The target is a bacterial plasmid stabilization system protein.

Target sequence: MLPLSLSRAAVRFLDTLPPRQFRQVARRIIMLMADPRPADAERLRGYEYSRVTVGEYRVIFDIRDDVLCVVAIGERNDDEVYRRLMRR

Starting nanobody, numbered sequentially along its chain: QVQLVESGGGLVQPGGSLRLSCAASRSLSRFILVGWYRQAPGKERESVASHLSGGETIYADSVKGRFTISRDNAKNTVYLQMNSLKPEDTAVYYCTTISYRNLRQSWGQGTQVTVSS

This is the structural model for those sequences.
């Protein structure tokens, strides 16, 4: 199971979630630490990142130096926020 | 803000056993994951054993069958039983937790395990 790194943006988003939704996203992230290439992961076209969907949310991540790096978390239908993050 | 204090490390001969303990300053019920990582000189930190809140345990392939993670919720303590120790198990062993609330990963200061003739 990989160690976990969360970006500041990911931490801030998690802090906004009600407890039930937080637990749902958190469990998915823990499972990614154990299986970082799940069958339902989508590689983002034109980028190095992958994403998984968790209910109404998406978790955007990469694997760097054997660490699971969660770069962003956002609502499933809000592509604008993480598209800005990826432009860099 | 959880404090984690490891103990039980030391020098042991190959084939020997050690039991590591990690005392947490908070109830273990606050954590979705408790676990042990290790870091040998010049290497990156690697997962050794993890215990998820649902009861699942996960081990590195190199320690399966030799190491056992466990927990005592009444004592807020996580254990690592290490049997059949090998020189390649020599490392600093770190206790870690991931909080349910914000997925903050916390680390202890580590305990040295040295396996040598």
């Amino acid at each position: 199971m990989l160690p976990l790194s969360l970006s500041r943006a990911a931490v801030r988003f998690l802090d906004t979630l009600p407890p039930r939704q937080f637990r749902q996203v958190a469990r998915r992230i823990i499972m990614l630490m154990a299986d970082p290439r799940p069958a339902d992961a989508e590689r983002l076209r034109g980028y190095e990142y992958s994403r998984v969907t968790v209910g109404e949310y998406r978790v955007i991540f990469d694997i760097r130096d054997d660490v699971l790096c969660v770069v962003a978390i956002g609502e499933r239908n809000d592509d604008e926020v993480y598209r800005r993050l990826m432009r860099r | 803000q959880v404090q984690l204090v490891e103990s039980g490390g030391g020098l042991v001969q190959p084939g020997g056993s050690l039991r590591l303990s990690c005392a947490a300053s908070r109830s273990l019920s606050r954590f979705i994951l408790v676990g042990w990582y290790r870091q040998a000189p010049g290497k990156e930190r690697e997962s050794v054993a993890s215990h998820l809140s649902g009861g699942e345990t996960i081990y590195a392939d190199s320690v399966k069958g030799r190491f056992t993670i466990s927990r005592d919720n009444a004592k807020n303590t996580v254990y690592l039983q290490m049997n059949s120790l090998k020189p390649e198990d020599t490392a600093v062993y770190y206790c870690t937790t991931i909080s349910y609330r914000n997925l903050r990963q916390s680390w202890g200061q580590g305990t040295q395990v040295t396996v040598s003739s």

All structures and binding outcomes here are computed by a model; none is measured experimentally.

The first step makes p.Leu103Tyr in the binder's CDR3. The starting design has no reliably modelled position on the target, so Leu103 has no known partners. After this mutation, the binder is predicted to hold on more loosely than the starting design does. The tyrosine variant also lacks a dependable placement, leaving the loss unexplained, and is set aside.

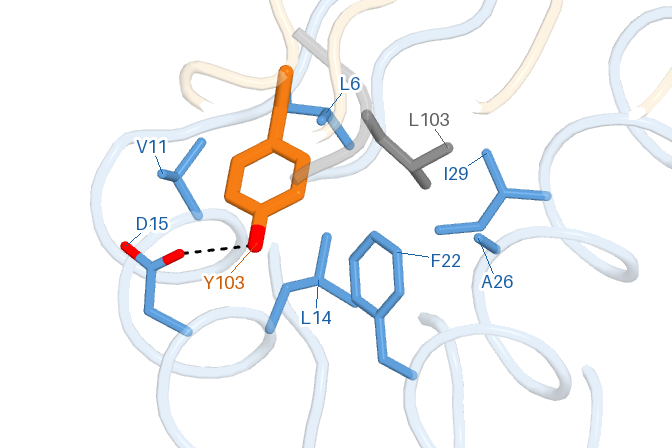
Close-up of p.Leu103Tyr with target Leu6, Leu14 and Phe22, showing the old side chain in gray, the new one in orange and target residues in blue. Each close-up shows one of several predicted models, with close polar atoms joined by dashes; the description keeps to bonds found in a majority of the models.

The next step combines p.Ile32Asn and p.Leu33Met in CDR1 with p.Arg101Trp in CDR3, all at positions without established contacts. This variant is expected to bind about as strongly as the starting design. Its placement remains uncertain, and the starting design is retained.

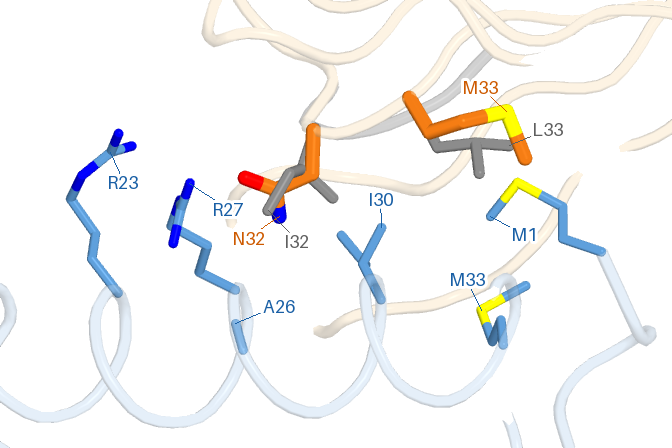
Mutations p.Ile32Asn and p.Leu33Met with target Met1, Ala26 and Ile30.

In CDR3, p.Arg101Ala and p.Gln105Arg move a positive charge along the loop, again replacing residues with no known partners. For this variant, predicted binding to the target deteriorates. There are no trustworthy contacts to explain why, and the pair is dropped.

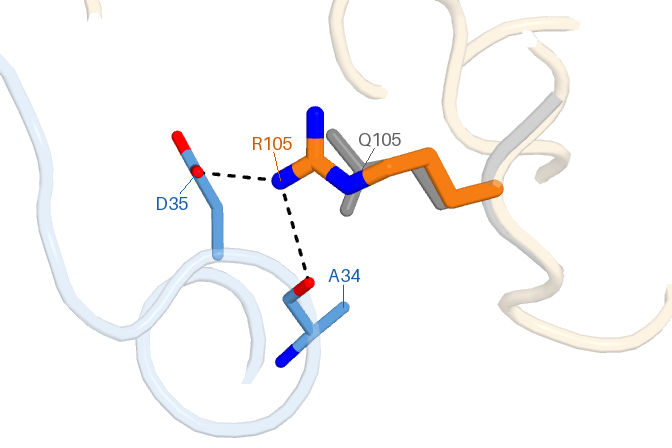
Mutation p.Gln105Arg with target Ala34 and Asp35.

The mutations p.Ile32Leu, p.Tyr100Phe and p.Arg101Tyr make CDR3 less polar and reshape a CDR1 side chain, none with defined contacts. According to the structural model, they decrease binding. The complex is still undefined, and the starting design stays.

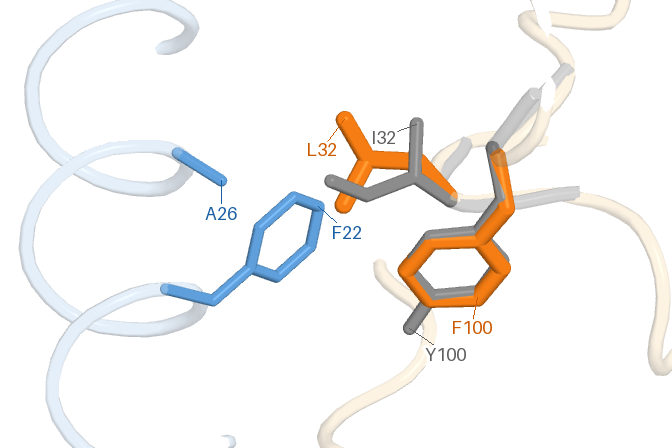
Mutations p.Ile32Leu and p.Tyr100Phe with target Phe22 and Ala26.

Next, p.Ile58Tyr in CDR2 joins p.Tyr100Thr and p.Arg101Pro in CDR3, where the old residues likewise have no assigned partners. After these mutations, the binder is expected to hold on more tightly than the starting design does, and it becomes the best design so far. A credible complex now appears: binder Tyr58 lies against target Met1, while binder Thr100 and Pro101 meet target Phe22. Smaller side chains and a stiffening proline may help the loop fit around that ring, although no mutation can be credited separately.

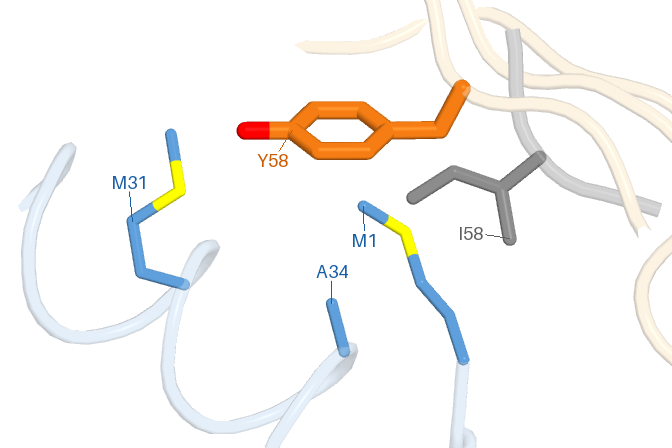
Mutation p.Ile58Tyr with target Met1, Met31 and Ala34.

The following step makes p.Leu33Ile and p.Glu56Asn. Binder Leu33 touches target Met1 and Ile30, and Glu56, in CDR2, forms a salt bridge with target Arg27. The variant is predicted to bind much less strongly than the best design so far and is discarded. The model can no longer place it reliably. Neutral asparagine cannot form the salt bridge, and isoleucine's branch near the backbone may fit poorly; either could be responsible.

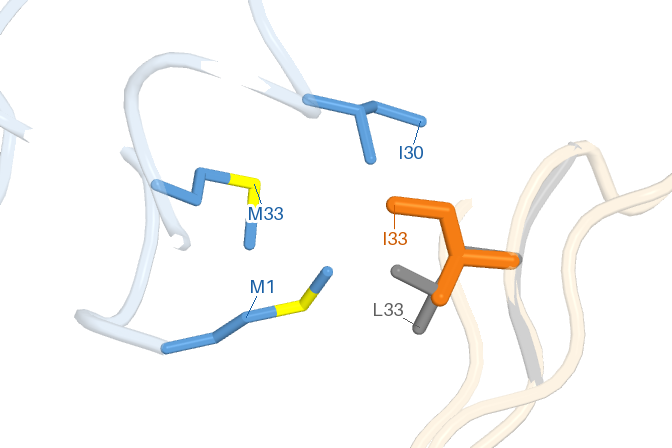
Mutation p.Leu33Ile with target Met1, Ile30 and Met33.

With p.Ile32Ser, p.Ile98Leu and p.Thr100Leu, the binder changes at contacts with the target's helices. Ile32 rests on target Ala26 and Ile30, Ile98 on target Met33, and Thr100 on target Phe22. For this variant, predicted binding deteriorates sharply, and the mutations are not kept. No clear complex survives. Serine gives up nonpolar surface, while the leucines may be the wrong shape for their sites.

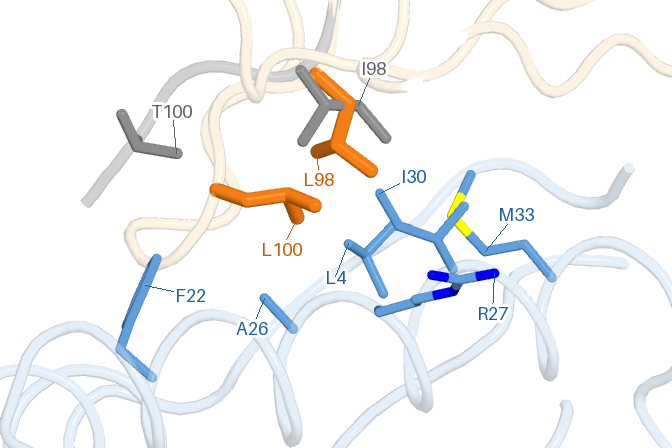
Mutations p.Ile98Leu and p.Thr100Leu with target Phe22, Ile30 and Met33.

Another step tries p.Ile32Ser with p.Tyr58Asp and p.Leu103Lys. Binder Ile32 and Tyr58 have the partners just described, and Leu103 sits in a hydrophobic pocket formed by target Leu6, Leu14, Phe22, Ala26 and Ile29. According to the structural model, the combination greatly decreases binding, so it is abandoned. Its placement becomes uncertain. Burying a charged lysine among nonpolar residues is probably costly, though the other mutations also remove hydrophobic surface.

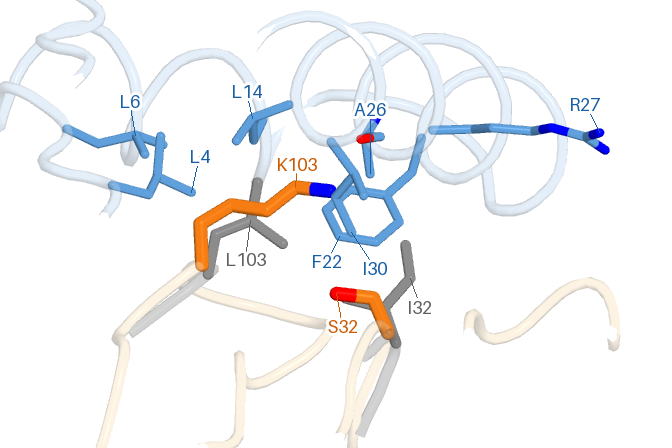
Mutations p.Leu103Lys and p.Ile32Ser with target Leu6, Leu14, Phe22 and Ile30.

The mutations p.Ser50Glu, p.Leu52Met and p.Leu103Arg replace the CDR2 residues touching target Met1 and Ile30, respectively, and the leucine in the pocket. After them, the binder is predicted to hold on far more loosely than the best design so far, which stays in place. No dependable contacts remain. Like lysine, arginine probably suits the pocket badly, but glutamate or methionine may share the blame.

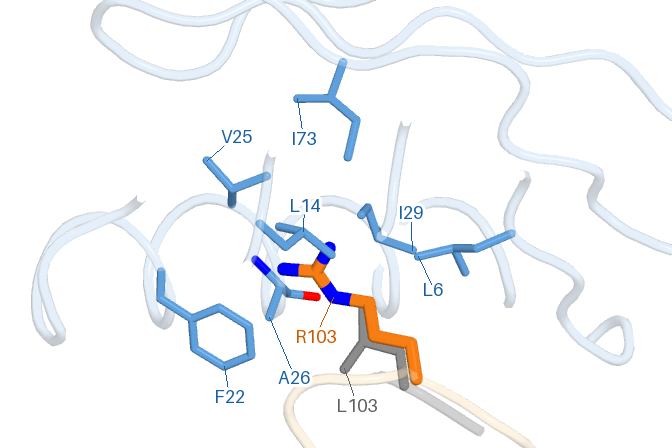
Mutation p.Leu103Arg with target Leu6, Leu14, Phe22 and Ile29.

The same binder positions, with the same original partners, now receive p.Ser50Met, p.Leu52Thr and p.Leu103Thr. This variant is expected to bind about as strongly as the best design so far and does not replace it. Met50 and Thr52 keep their predecessors' partners, but the binder shifts. Thr103 leaves the pocket, forms a backbone-to-backbone hydrogen bond with target Leu6 and touches target Arg8. Binder Arg30 gains hydrogen bonds to the backbone of target Leu14 and Leu17 and meets target Phe22. These gains may offset the vacated pocket and lost contacts at binder Leu33, Ile98 and Thr100.

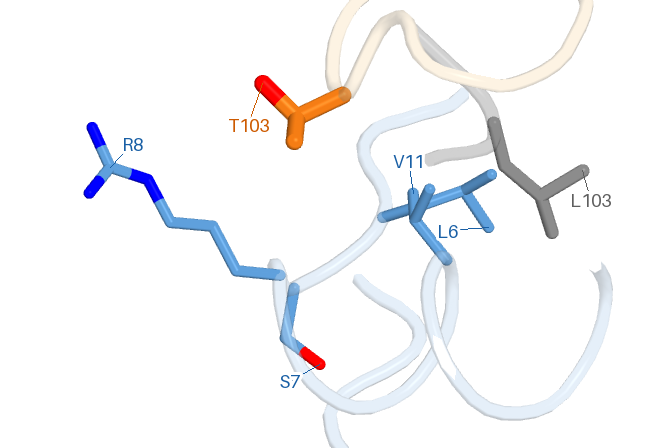
Mutation p.Leu103Thr with target Leu6, Ser7, Arg8 and Val11.

Now p.Ile32Asn is tested alone, replacing the binder residue that lies on target Ala26 and Ile30. For this variant, modelled binding deteriorates severely, and it is not carried forward. The model loses a definite placement. Here the cause is isolated: this design appears to need isoleucine's nonpolar contact with the helix, which a polar amide cannot reproduce.

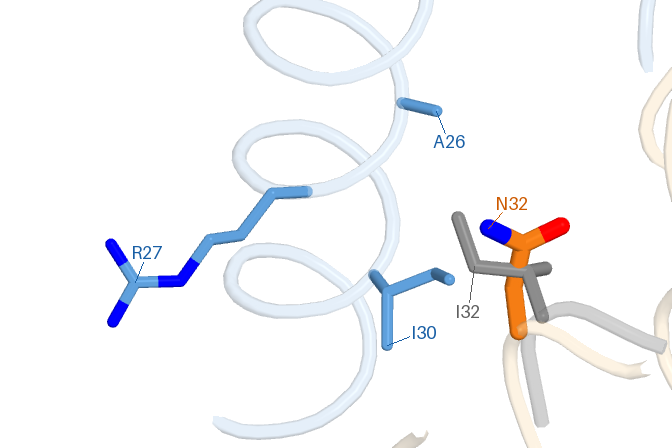
Mutation p.Ile32Asn with target Ala26, Arg27 and Ile30.

The next combination is p.Leu52Arg, p.Glu56Asp and p.Pro101Lys. The old residues supply a contact with target Ile30, the salt bridge to target Arg27 and a contact with target Phe22, respectively. According to the structural model, the mutations decrease binding greatly, and they are discarded. No convincing complex forms. Positive charges now replace nonpolar contacts, and the shorter aspartate may fail to reach the arginine.

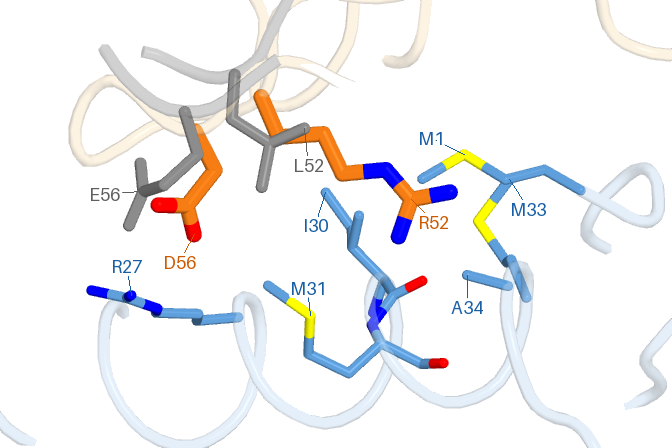
Mutations p.Leu52Arg and p.Glu56Asp with target Arg27, Ile30 and Met31.

Then come p.Leu33Gly and p.Val34Met in CDR1, with p.Thr57Ile in CDR2. Binder Leu33 touches target Met1 and Ile30, whereas Val34 and Thr57 have no lasting contacts. After these mutations, the binder is expected to hold on more tightly and becomes the best design so far. Gly33 only grazes leucine's former partners, Met34 brushes target Met1, and Ile57 makes no persistent contact.

The binder also shifts, bringing in more of its framework. Trp36 forms a backbone-to-backbone hydrogen bond with target Met1, Glu44 meets target Asp66, and Arg45 meets target Pro3. Binder Tyr37 and Tyr58 lose their interactions with target Met1, and Pro101 loses target Phe22. Removing the leucine may make room for this arrangement, but its effect is not isolated.

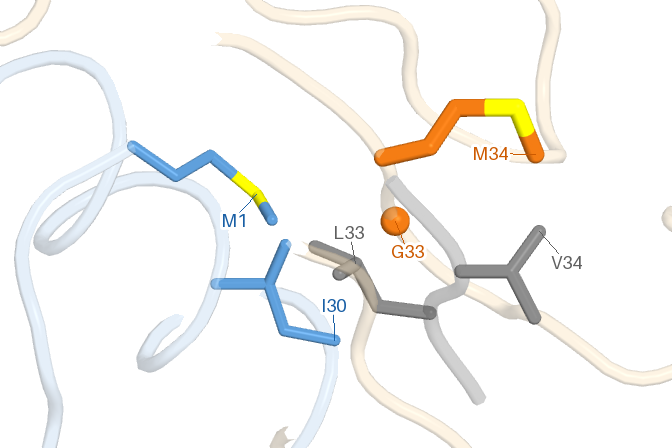
Mutations p.Leu33Gly and p.Val34Met with target Met1 and Ile30.

The following step pairs p.Arg30Asp with p.Ile32Asn. Binder Arg30 has no regular partner, and Ile32 now touches only target Ile30. This variant is predicted to bind more strongly and becomes the best design so far. Asp30 stays free of the target and Asn32 just brushes target Ile30, which binder Leu103 now also reaches. Binder Arg45 and Thr100 lose their contacts with target Pro3 and Phe22. The contacts do not clearly explain the gain, but the earlier shift may have made isoleucine dispensable, or Asp30 may compensate for its loss.

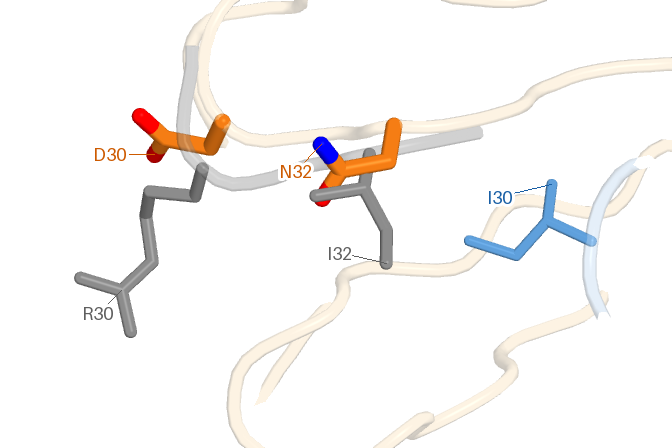
Mutations p.Ile32Asn and p.Arg30Asp with target Ile30.

Next are p.Leu52Phe and p.Gln105Met. Binder Leu52 lies against target Met31 and Ala34. Gln105 forms hydrogen bonds to the backbone of target Leu2 and Leu4 and touches target Pro3 and Met33. For this variant, computed binding deteriorates greatly, and the pair is dropped. Its placement is no longer reliable. Methionine cannot replace the amide's hydrogen bonds, and phenylalanine may be too bulky against the helix.

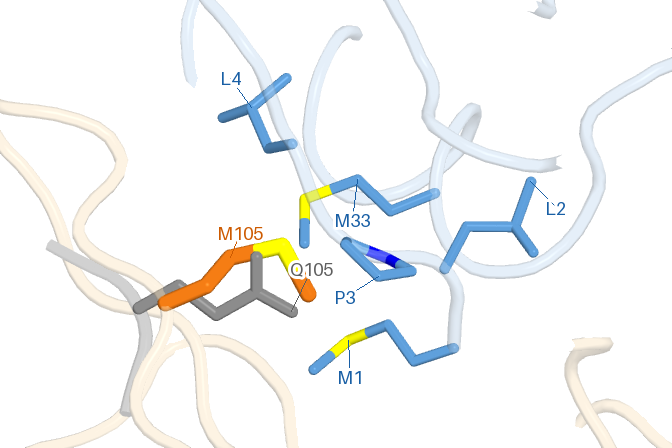
Mutation p.Gln105Met with target Leu2, Pro3, Leu4 and Met33.

The single mutation p.Leu103Phe changes a binder residue currently touching target Leu6, Ala26 and Ile30. According to the structural model, it increases binding, giving a new best design so far. Phe103 contacts target Leu4, Leu6, Leu14, Phe22, Ala26 and Ile29. Binder Arg45 regains target Pro3, while Gln105 settles against target Leu4 and loses target Leu2 and Pro3. The larger ring probably fills the pocket more completely. The similar tyrosine carried a polar hydroxyl and was tried in a design without a defined complex, which may account for the difference.

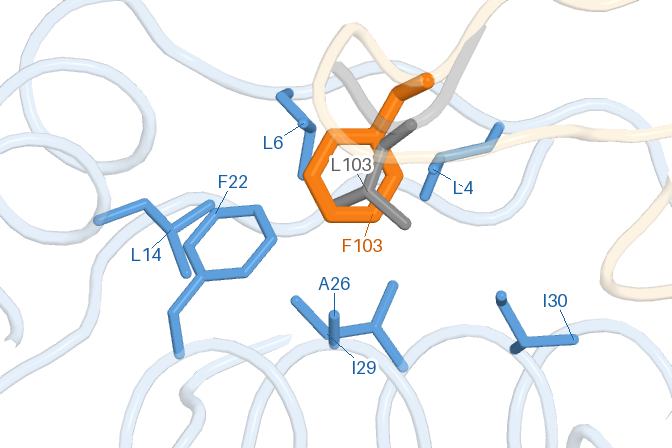
Mutation p.Leu103Phe with target Leu4, Leu6, Leu14, Phe22, Ala26 and Ile29.

A further step makes p.Asn32Ile and p.Arg104Thr. Binder Asn32 now rests on target Ile30, while Arg104, in CDR3, has no sustained contact. After these mutations, the binder is predicted to hold on much more loosely than the best design so far, which is retained. The complex becomes ill defined. Isoleucine may no longer suit the altered CDR1, or Arg104 may matter indirectly; the contacts cannot distinguish these possibilities.

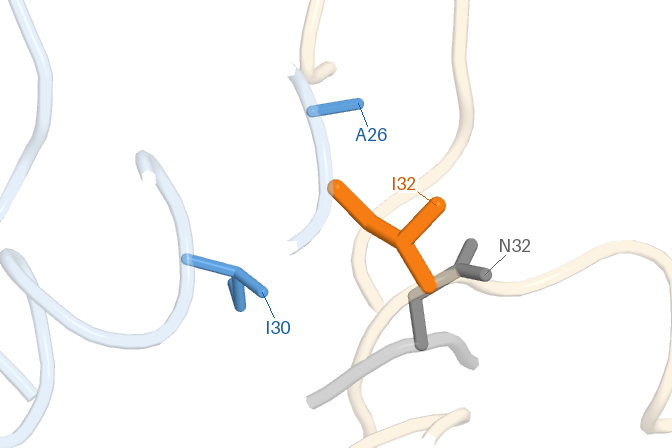
Mutation p.Asn32Ile with target Ala26 and Ile30.

The mutations p.Gly33Asp, p.Leu52Thr and p.Glu56Gln alter CDR1 and CDR2 together. Binder Gly33 skims target Met1 and Ile30, Leu52 touches target Ile30 and Met31, and Glu56 pairs with target Arg27. The variant is expected to bind far less strongly and is set aside. It has no dependable placement. Aspartate brings charge and bulk to a nonpolar spot, and glutamine forfeits the salt bridge. Thr52 was tolerated in an earlier combination, so its role is uncertain.

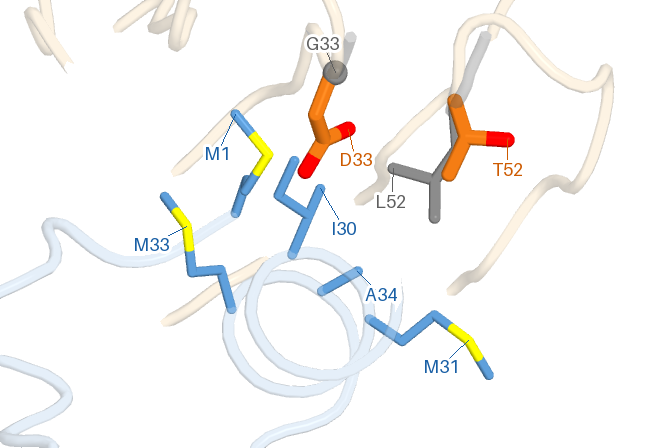
Mutations p.Leu52Thr and p.Gly33Asp with target Met1, Ile30 and Met31.

The best design overall carries p.Arg30Asp, p.Ile32Asn, p.Leu33Gly, p.Val34Met, p.Thr57Ile, p.Ile58Tyr, p.Tyr100Thr, p.Arg101Pro and p.Leu103Phe. It is predicted to bind far better than the starting design, through a confidently modelled interface.

Final sequence: QVQLVESGGGLVQPGGSLRLSCAASRSLSDFNGMGWYRQAPGKERESVASHLSGGEIYYADSVKGRFTISRDNAKNTVYLQMNSLKPEDTAVYYCTTISTPNFRQSWGQGTQVTVSS

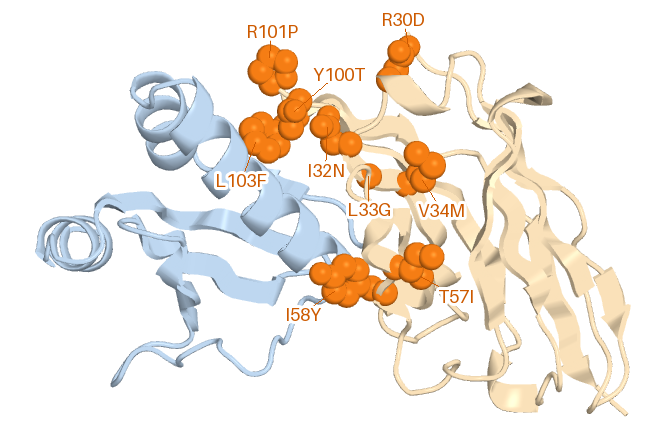
The whole final complex, with the target pale blue, the binder pale orange and side chains that differ from the start as orange spheres.

For this target, the predictions favor a largely hydrophobic interface edged with polar bonds. Phenylalanine at binder position 103 has the clearest support, filling the pocket between the target's Leu4–Leu6 strand and its helices. Along the helical face, binder Pro101 meets target Phe22, Ile98 meets target Ile30 and Met33, Leu52 meets target Ile30 and Met31, and Tyr58 meets target Ala34 and Asp35. The target's N-terminus is held by hydrogen bonds to its backbone, from binder Trp36, Ser47 and Ser50 at Met1 and from Gln105 at Leu4.

The predictions also favor keeping binder Glu56 opposite target Arg27, an amide at 105 and glycine at 33, while the preference at 32 seems to depend on the surrounding design. They argue against charged side chains at binder positions 33, 52 and 103, extra bulk at 52, and shortening or neutralizing Glu56. These cautions all come from combined mutations, so they are less certain than the predicted benefit of filling the pocket.